# Reviewing a minibinder against an ASCH domain-containing protein

A loop phenylalanine, just beyond two prolines and a glutamine, is the landmark of this site, and a run of three arginines lies nearby. The target is an ASCH domain-containing protein from Rhodospirillales, possibly one domain of a longer chain, and the binder is a helical protein of 93 residues. Every structure and outcome here is computed, and none rests on a binding measurement.

Target: MARTEDILISVHPRHVDSMLSGRKTVELRRRPLKLSAGCRVWIYCTLPRGSVEAIGVVAEVVAAAPSVIWRDYGEQCGITKAEFDAYYEGAGTAYVVVFSLVTKLPSTFALGEIRRHLASFQPPQFFKRLLADGPELNLFNSALPLPVAA

Starting binder: MSKKKKEIKKEMKKLAKKIIEIGEKYIPGENAEILEKLISELERLAKRYGKKVGKEIEKKVEKLEEKFAYSNESSNFPIQLGNFALFLLEKEE

Here is the predicted structure of the unmutated complex.
């Protein structure tokens, strides 16, 4: 059963920029993420920016051979064919998270700011689940507009 | 043990040591892509090495994912995985 908790992932600045520009609407992985449609994904942009900058909403999760993923999602990956092939060299399966929306946060959270509230906070190596009503999720949600505003 | 299986074992040991090294040396959050690739390669090689070893590595990765799912110490995941792989391979002679 897929989990519905928000998650946090770490993404390189180049790819965050591609997500926010709309050029990248899928996240590529070599191992599955246990996500379901509607799951919210918070995005930590790695150094040198070092901040939580965006939130995405999962539309679907797909697993297929890398050639099938390139055929169906290549123009949404935000990378070249050569980069894609290098990433999946030797892999029989590509795991893809398709976002319906990726939005820049109105207020971002630099790592130092997060640690002022949550002294032991560290960004995830792969992913981190954010407990419902937990301190991390409460902090990040404070950057979002009111539920009825868009 | 076949020559091919001995070569796969050798490569698995190299991957396990590299995974440990990254877990010990890298800044948390900055290693996601390389670690994911190396762990994926370890899982693939383990399956080619043997069904038992492949299943044990796969189960360990799943357990570590659950163990560290909410943790600020997720840098320990690669260290524990790599050490488990080395331990398992020593038992295989």
């Amino acid at each position: 059963m897929a989990r519905t908790e928000d998650i946090l992932i770490s993404v390189h600045p180049r790819h965050v920029d591609s997500m926010l520009s709309g050029r990248k609407t899928v996240e590529l992985r070599r191992r599955p993420l246990k996500l379901s449609a509607g799951c919210r994904v918070w995005i930590y942009c790695t150094l040198p920016r070092g901040s939580v900058e965006a939130i995405g909403v999962v539309a679907e999760v797909v697993a297929a051979a890398p050639s099938v993923i390139w055929r169906d999602y290549g123009e949404q990956c935000g990378i070249t064919k050569a980069e894609f092939d290098a990433y999946y060299e030797g892999a029989g399966t590509a795991y893809v998270v398709v976002f319906s929306l990726v939005t820049k946060l109105p207020s971002t959270f630099a790592l130092g700011e997060i640690r002022r509230h949550l002294a032991s906070f560290q960004p995830p190596q792969f992913f981190k689940r954010l407990l419902a009503d937990g301190p991390e999720l409460n902090l990040f949600n404070s950057a979002l507009p009111l539920p009825v505003a868009a | 043990m076949s020559k091919k299986k001995k070569e796969i074992k050798k490569e698995m040991k190299k991957l396990a040591k590299k995974i440990i090294e990254i877990g010990e040396k890298y800044i948390p959050g900055e290693n996601a892509e390389i670690l994911e690739k190396l762990i994926s390669e370890l899982e693939r090689l383990a399956k080619r090495y043997g069904k038992k070893v492949g299943k044990e590595i796969e189960k360990k990765v799943e357990k570590l994912e659950e163990k560290f799912a909410y943790s600020n110490e997720s840098s320990n995941f690669p260290i524990q995985l790599g050490n488990f792989a080395l331990f398992l391979l020593e038992k295989e002679e």

At the start, the binder's helix 2 runs along target Arg29, Arg30, Arg31 and Phe126, while the loop between helices 3 and 4 meets target Ser120 to Gln122 and Lys128 to Leu131. All mutations are in the binder, and each mutant is compared with the working design, the best one up to that point.

## 1. Val61Ile/Glu65Met

Val61Ile/Glu65Met, in helix 3, leaves predicted affinity about level and is not kept. Position 61 only grazes target Arg31 with either side chain. Met65 trades a salt bridge to that arginine for packing against it and target Phe126. Binder Glu62 picks up a bridge to Arg31, which may offset the lost one.

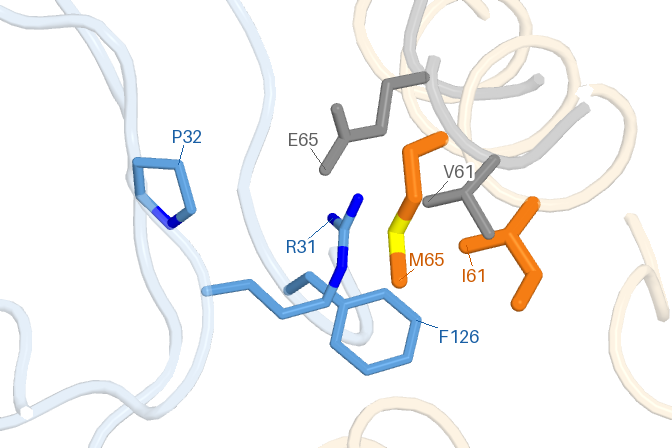
Val61Ile/Glu65Met beside target Arg31 and Phe126, with old side chains gray, new ones orange and target residues blue. Throughout, dashed lines are the polar contacts of just the one model drawn; the description keeps to bonds found in a majority of the models.

## 2. Ser40Asn/Asn72Asp

Ser40Asn/Asn72Asp is expected to reduce affinity. In helix 2, Asn40 still touches target Arg30 but lacks the serine's hydrogen bond. In the loop, Asn72 hydrogen-bonds to target Lys128 and the backbone of Ser120 and Gln122. Asp72 forms a salt bridge with Lys128, but loses the Gln122 contact and sits near the like-charged target Glu136. Either mutation could be responsible.

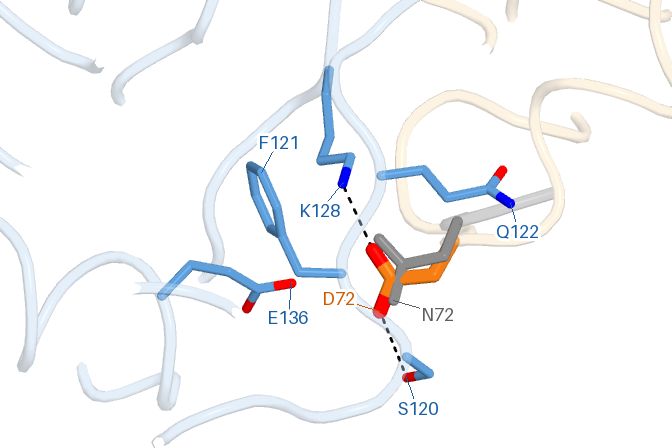
Asn72Asp among target Ser120, Gln122, Lys128 and Glu136.

## 3. Ser74Gln/Ser75Glu

Ser74Gln/Ser75Glu, in helix 4, gives a predicted gain and becomes the working design. Ser74 hydrogen-bonds to the backbone of target Gln125. The longer glutamine keeps that bond, reaches the backbone of Phe127 and rests against Pro124. Glu75 makes no lasting contact, so the likelier cause is the Gln74 amide, which can both donate to and accept from an exposed main chain.

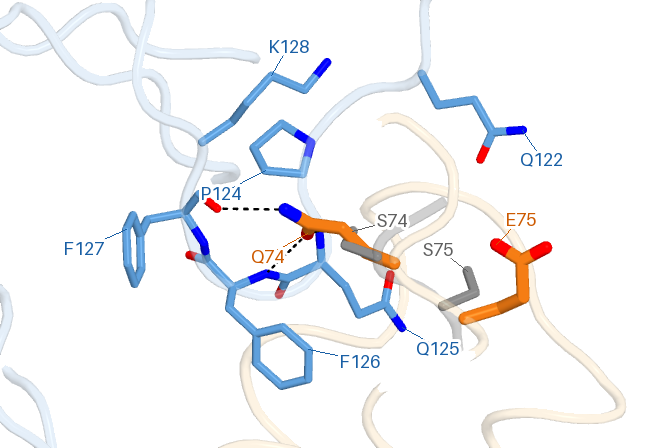
Ser74Gln/Ser75Glu beside target Pro124, Gln125 and Phe127.

## 4. Tyr70Glu/Asn72Asp

The loop mutant Tyr70Glu/Asn72Asp scores below the working design. Tyr70 hydrogen-bonds to target Glu5 and lies against Arg129 and Leu131, whereas Glu70 retains only the Leu131 contact. Asp72 again pairs with target Lys128 close to Glu136. Both mutants carrying this aspartate fall back, suggesting that the acidic neighbour undercuts the salt bridge, though neither isolates it.

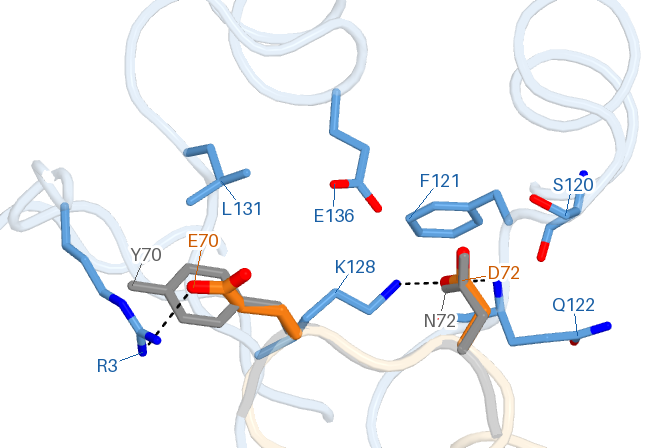
Tyr70Glu/Asn72Asp near target Lys128, Leu131 and Glu136.

## 5. Ser40Asp/Ala69Tyr

Ser40Asp/Ala69Tyr brings a large predicted loss. Asp40 forms salt bridges with target Arg30 and Arg31, but binder Glu36 and Glu41 lose contacts with the same arginine run. In the loop, Ala69 makes a backbone-to-backbone hydrogen bond with target Arg129. Tyr69 gives this up and lies against target Arg31, Phe126 and Phe127, so its bulk may pull the loop out of register.

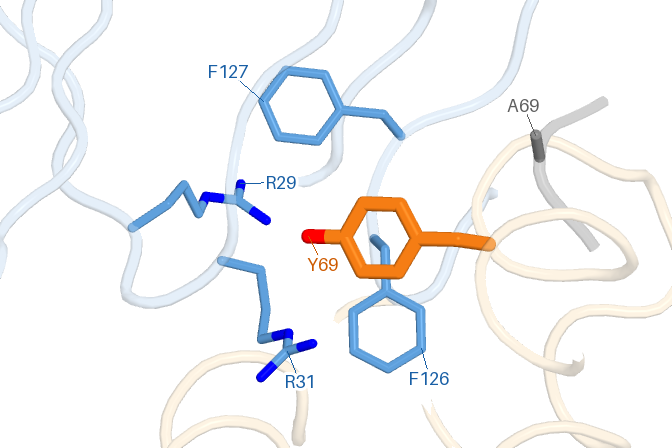
Ala69Tyr near target Arg31, Phe126 and Phe127, with the old binder laid onto the new pose.

## 6. Glu30Ile/Glu36Arg

Glu30Ile/Glu36Arg, in helix 2, underperforms badly in silico, and the binder can no longer be placed reliably. In the working design, Glu30 hydrogen-bonds to the backbone of target Leu47, which an isoleucine side chain cannot do. Glu36 pairs with target Arg29 and bonds to the backbone of Arg30 and Arg31. An arginine there would plausibly be repelled, although the mutant offers no trustworthy contacts to check.

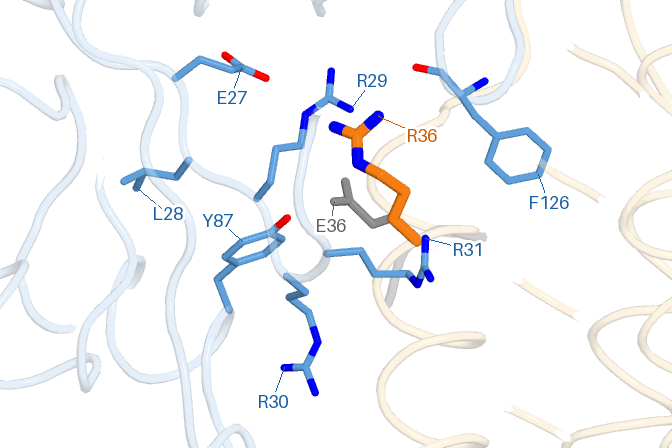
Glu36Arg near target Arg29, Arg30 and Arg31, with the mutant laid onto the earlier design's pose.

## 7. Pro28Thr/Gly29Asn

Pro28Thr/Gly29Asn, at the start of helix 2, is expected to reduce affinity sharply. Pro28 sits against target Gln122 and Pro123, while Thr28 makes no persistent contact. Asn29 touches target Thr46 in place of the glycine's backbone hydrogen bond to Gln125, and binder Glu30 loses its hold on Thr46 and Leu47. Proline's rigidity and glycine's small size may together seat this end of the helix.

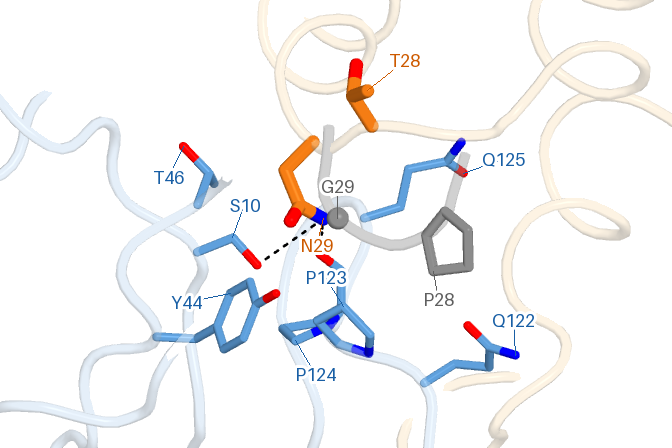
Pro28Thr/Gly29Asn near target Thr46, Gln122, Pro123 and Gln125.

## 8. Gly29Ser/Glu30Pro

For Gly29Ser/Glu30Pro, the result is a predicted loss. Ser29, like the asparagine before it, meets target Thr46 and lacks the bond to Gln125. Pro30 merely brushes Thr46 and cannot replace the glutamate's hydrogen bond to the target's Leu47 backbone. The helix tip again seems sensitive, but the two effects cannot be separated.

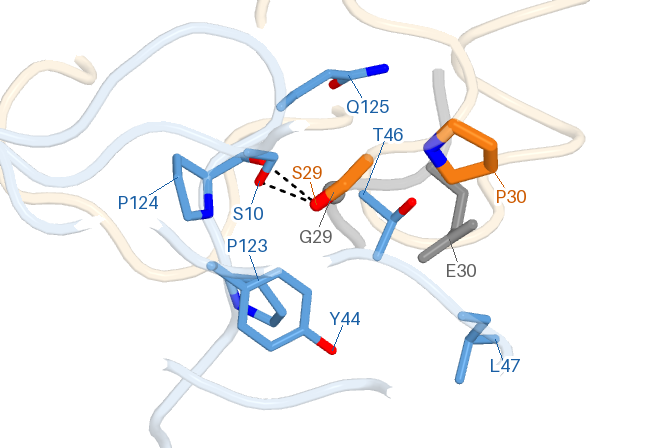
Gly29Ser/Glu30Pro beside target Thr46, Leu47 and Gln125.

## 9. Leu35Tyr/Asn72Leu

Leu35Tyr/Asn72Leu scores far below the working design. In helix 2, Tyr35 touches target Gln125 and Phe126 just as the leucine does. The visible change is in the loop, where Leu72 loses all of the asparagine's hydrogen bonds and contacts only target Ser120. A nonpolar side chain facing backbone polar groups is the more likely culprit.

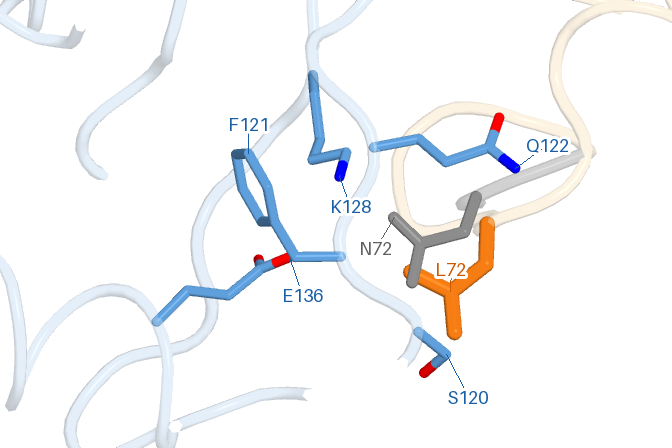
Asn72Leu near target Ser120, Gln122 and Lys128.

## 10. Glu33Asp/Pro78Asn

Glu33Asp/Pro78Asn is expected to enhance affinity, and both mutations are carried forward. In helix 2, Glu33 only skims target His12 and Tyr87, whereas the shorter Asp33 forms a salt bridge and a backbone hydrogen bond with target Arg30. Binder Glu36 also engages Arg30, as Ser40 and Glu41 give up their bonds to it. In helix 4, Asn78 exchanges the proline's contact with target Phe126 for a hydrogen bond to Gln125. Either new polar pairing could contribute.

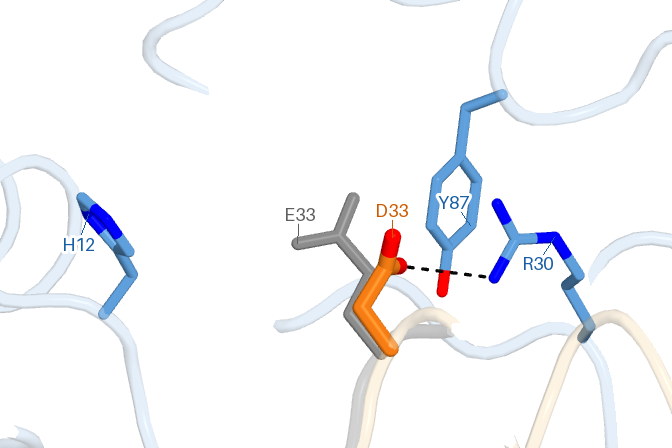
Glu33Asp near target His12, Arg30 and Tyr87.

## 11. Ile39His/Phe77Leu

With Ile39His/Phe77Leu, predicted affinity is essentially unchanged, and the working design stands. His39, in helix 2, keeps the contact with target Phe126 but not Arg31. Leu77, in helix 4, leaves Phe126 and only grazes Gln125. Binder Gln74 loses contacts while Tyr26 and Glu65 gain some, so the rim around Phe126 appears to tolerate rearrangement.

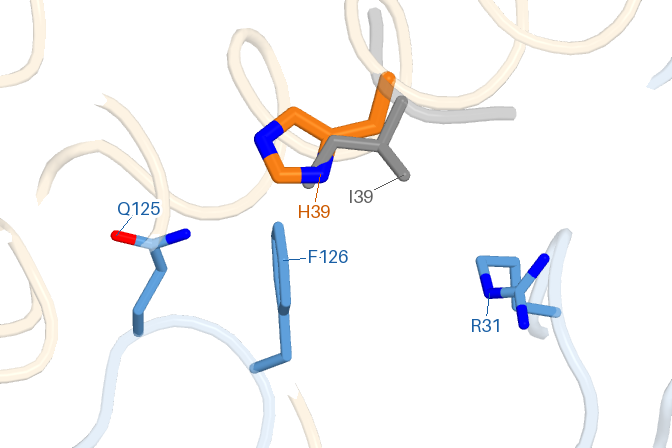
Ile39His beside target Arg31, Gln125 and Phe126.

## 12. Glu36Asp/Lys37Arg

Glu36Asp/Lys37Arg, in helix 2, ties with the working design in silico and is set aside. Asp36 lacks the glutamate's hydrogen bonds to target Tyr87 and the arginine backbone, yet forms salt bridges with Arg30 and Arg31. Arg37 has less contact with target Arg30 than the lysine does, and binder Asp33 turns from Arg30 to target His12. Negative charge at position 36 may matter more than exact reach.

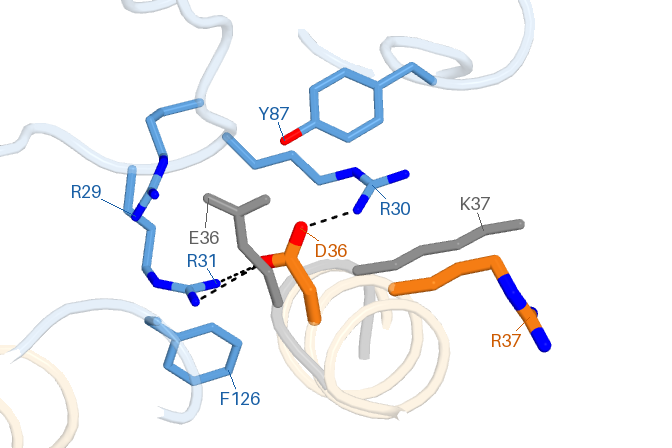
Glu36Asp/Lys37Arg facing target Arg30, Arg31 and Tyr87.

## 13. Glu36Lys/Ala69Asp/Ser71Arg/Asn78Ala

Glu36Lys/Ala69Asp/Ser71Arg/Asn78Ala produces a large predicted loss, with no dependable placement of the binder. Lys36 reverses the charge facing the target's arginines, and Ala78 removes the amide that bonds to target Gln125. The loop mutations put an acid beside target Arg129 and a base near Lys128. The reversal at 36 echoes mutant 6, but any of the four may contribute.

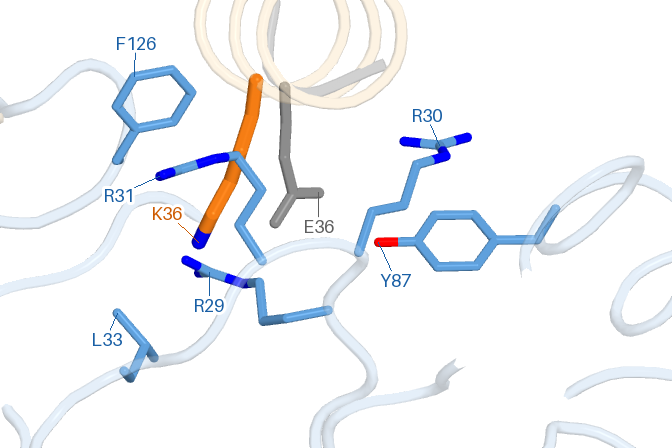
Glu36Lys near target Arg29, Arg30 and Arg31, with the mutant laid onto the earlier design's pose.

## 14. Ile27Pro/Lys59Glu/Phe77Ile/Gln80Glu

Ile27Pro/Lys59Glu/Phe77Ile/Gln80Glu outperforms the working design in silico and replaces it. Only position 77 holds a direct contact, with isoleucine meeting target Phe126 as phenylalanine does. Next to the new loop proline, binder Pro28 moves from target Gln122 and Pro123 to Gln125, and Glu30 gains a hydrogen bond to target Tyr44. A stiffer loop or added negative charge, in helices 3 and 4, might help, but the contacts do not settle the cause.

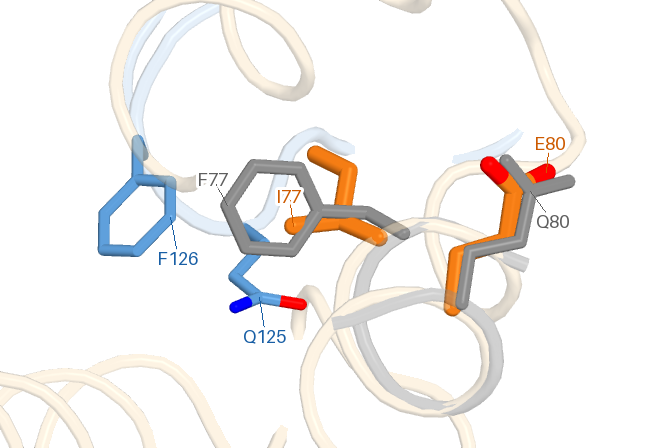
Phe77Ile and Gln80Glu with target Gln125 and Phe126.

## 15. Ala32Lys/Arg44His/Tyr70Leu/Gln74Arg

Ala32Lys/Arg44His/Tyr70Leu/Gln74Arg is expected to reduce affinity greatly. In helix 2, Lys32 meets target Ser10 instead of Gln125, and His44 loses the arginine's hydrogen bond to the target's Gly90 backbone. Leu70 keeps target Arg129 but releases Glu5 and Leu131. Arg74 lacks the glutamine's bonds to the target's Gln125 and Phe127 backbone. With so many anchors gone at once, no single mutation can be blamed.

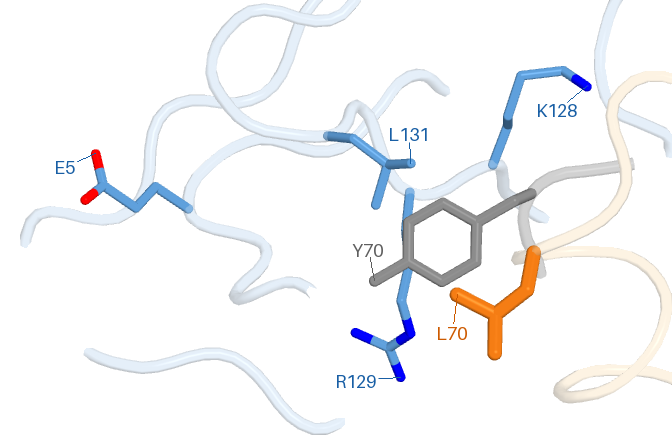
Tyr70Leu near target Glu5, Arg129 and Leu131.

## 16. Glu11Lys/Asp33Pro/Ser40Asn/Tyr70Glu

Glu11Lys/Asp33Pro/Ser40Asn/Tyr70Glu falls far short in silico, and the binder shifts on the target. Position 11, in helix 1, stays off the interface. Pro33 swaps the salt bridge with target Arg30 for contact with His12 and Thr46, and may also distort helix 2. Asn40 hydrogen-bonds to Arg30, and Glu70 pairs with target Arg129 while losing Glu5 and Leu131. These new polar contacts apparently do not make up for the losses.

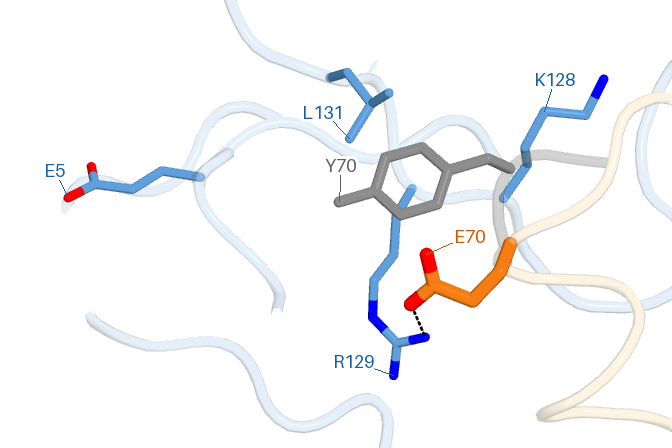
Tyr70Glu near target Glu5, Arg129 and Leu131.

## 17. Asp33Phe/Asn72Leu

Asp33Phe/Asn72Leu carries a steep predicted loss. Phe33 lies against target Tyr87, and neither it nor binder Glu36 now forms a salt bridge with target Arg30. Leu72 leaves the target's Ser120 to Gln122 segment for Pro135. As in mutant 9, removing the loop's hydrogen-bonding amide accompanies a large drop, though again a second mutation is involved.

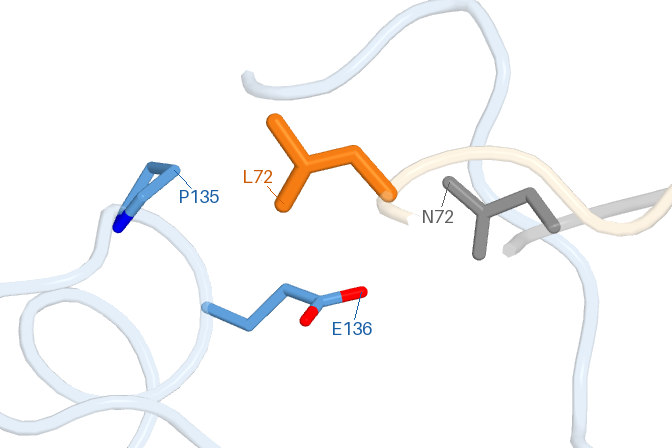
Asn72Leu near target Pro135 and Glu136, with the old binder laid onto the new pose.

## 18. Glu36Lys/Arg44Val

Glu36Lys/Arg44Val scores below the working design. Lys36 still touches target Phe126, but loses the glutamate's salt bridge and hydrogen bonds and sits near the positive Arg29. Val44 contacts target Glu89, and binder Lys47 takes over the bond to the target's Gly90 backbone. That substitution points to the charge reversal as the likelier cost.

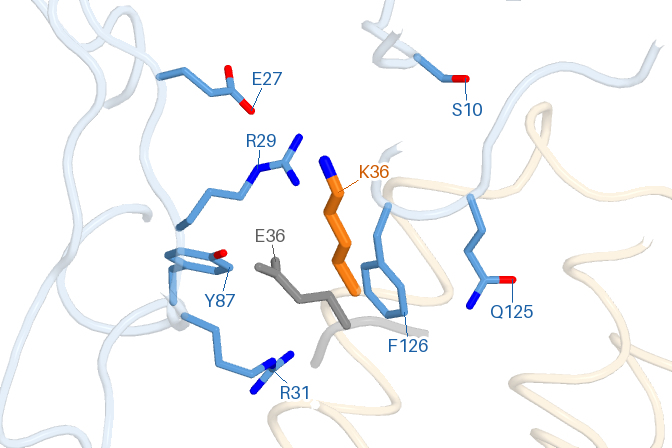
Glu36Lys near target Arg29, Arg31, Tyr87 and Phe126.

## The resulting design

The best design overall is mutant 14, which carries Ile27Pro/Glu33Asp/Lys59Glu/Ser74Gln/Ser75Glu/Phe77Ile/Pro78Asn/Gln80Glu. It scores far above the starting binder in silico, and its interface is predicted with confidence.

Final binder: MSKKKKEIKKEMKKLAKKIIEIGEKYPPGENADILEKLISELERLAKRYGKKVGKEIEEKVEKLEEKFAYSNEQENINIELGNFALFLLEKEE

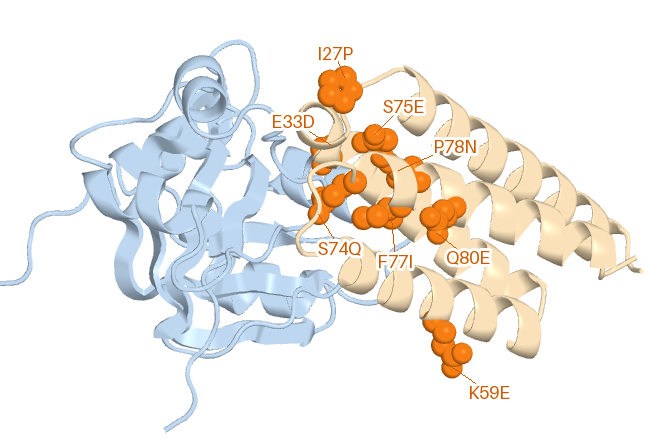
The final complex, with the target pale blue, the binder pale orange and side chains that differ from the start as orange spheres.

## What the predictions favor

Because mutations always come in groups, these preferences are inferences. The predictions favor acids facing the target's arginines: binder Asp33 and Glu36 at Arg30, Glu43 and Glu65 at Arg31, and Glu66 at Arg129. Position 36 appears to accept either acid, while every mutant with lysine or arginine there scores lower. An extra salt bridge alone is no guarantee, as the mutants with Asp40, Glu70 and Asp72 show.

Along the target's Ser120 to Lys128 stretch, neutral amides are favored: binder Asn72 and Gln74 for the backbone, and Asn78 for Gln125. Leucine and aspartate at 72 are best avoided. Target Phe126 is covered by binder Ile39 and Ile77, among others, and this rim seems more forgiving.

At the edges, the predictions favor keeping binder Pro28, Gly29 and Glu30, the last hydrogen-bonded to target Tyr44 and the Leu47 backbone. They also favor a small Ala69 against the target's Arg129 backbone, and Tyr70 spanning target Glu5, Arg129 and Leu131. Above all, they discourage trading these hydrogen bonds and charge pairs for hydrophobic bulk.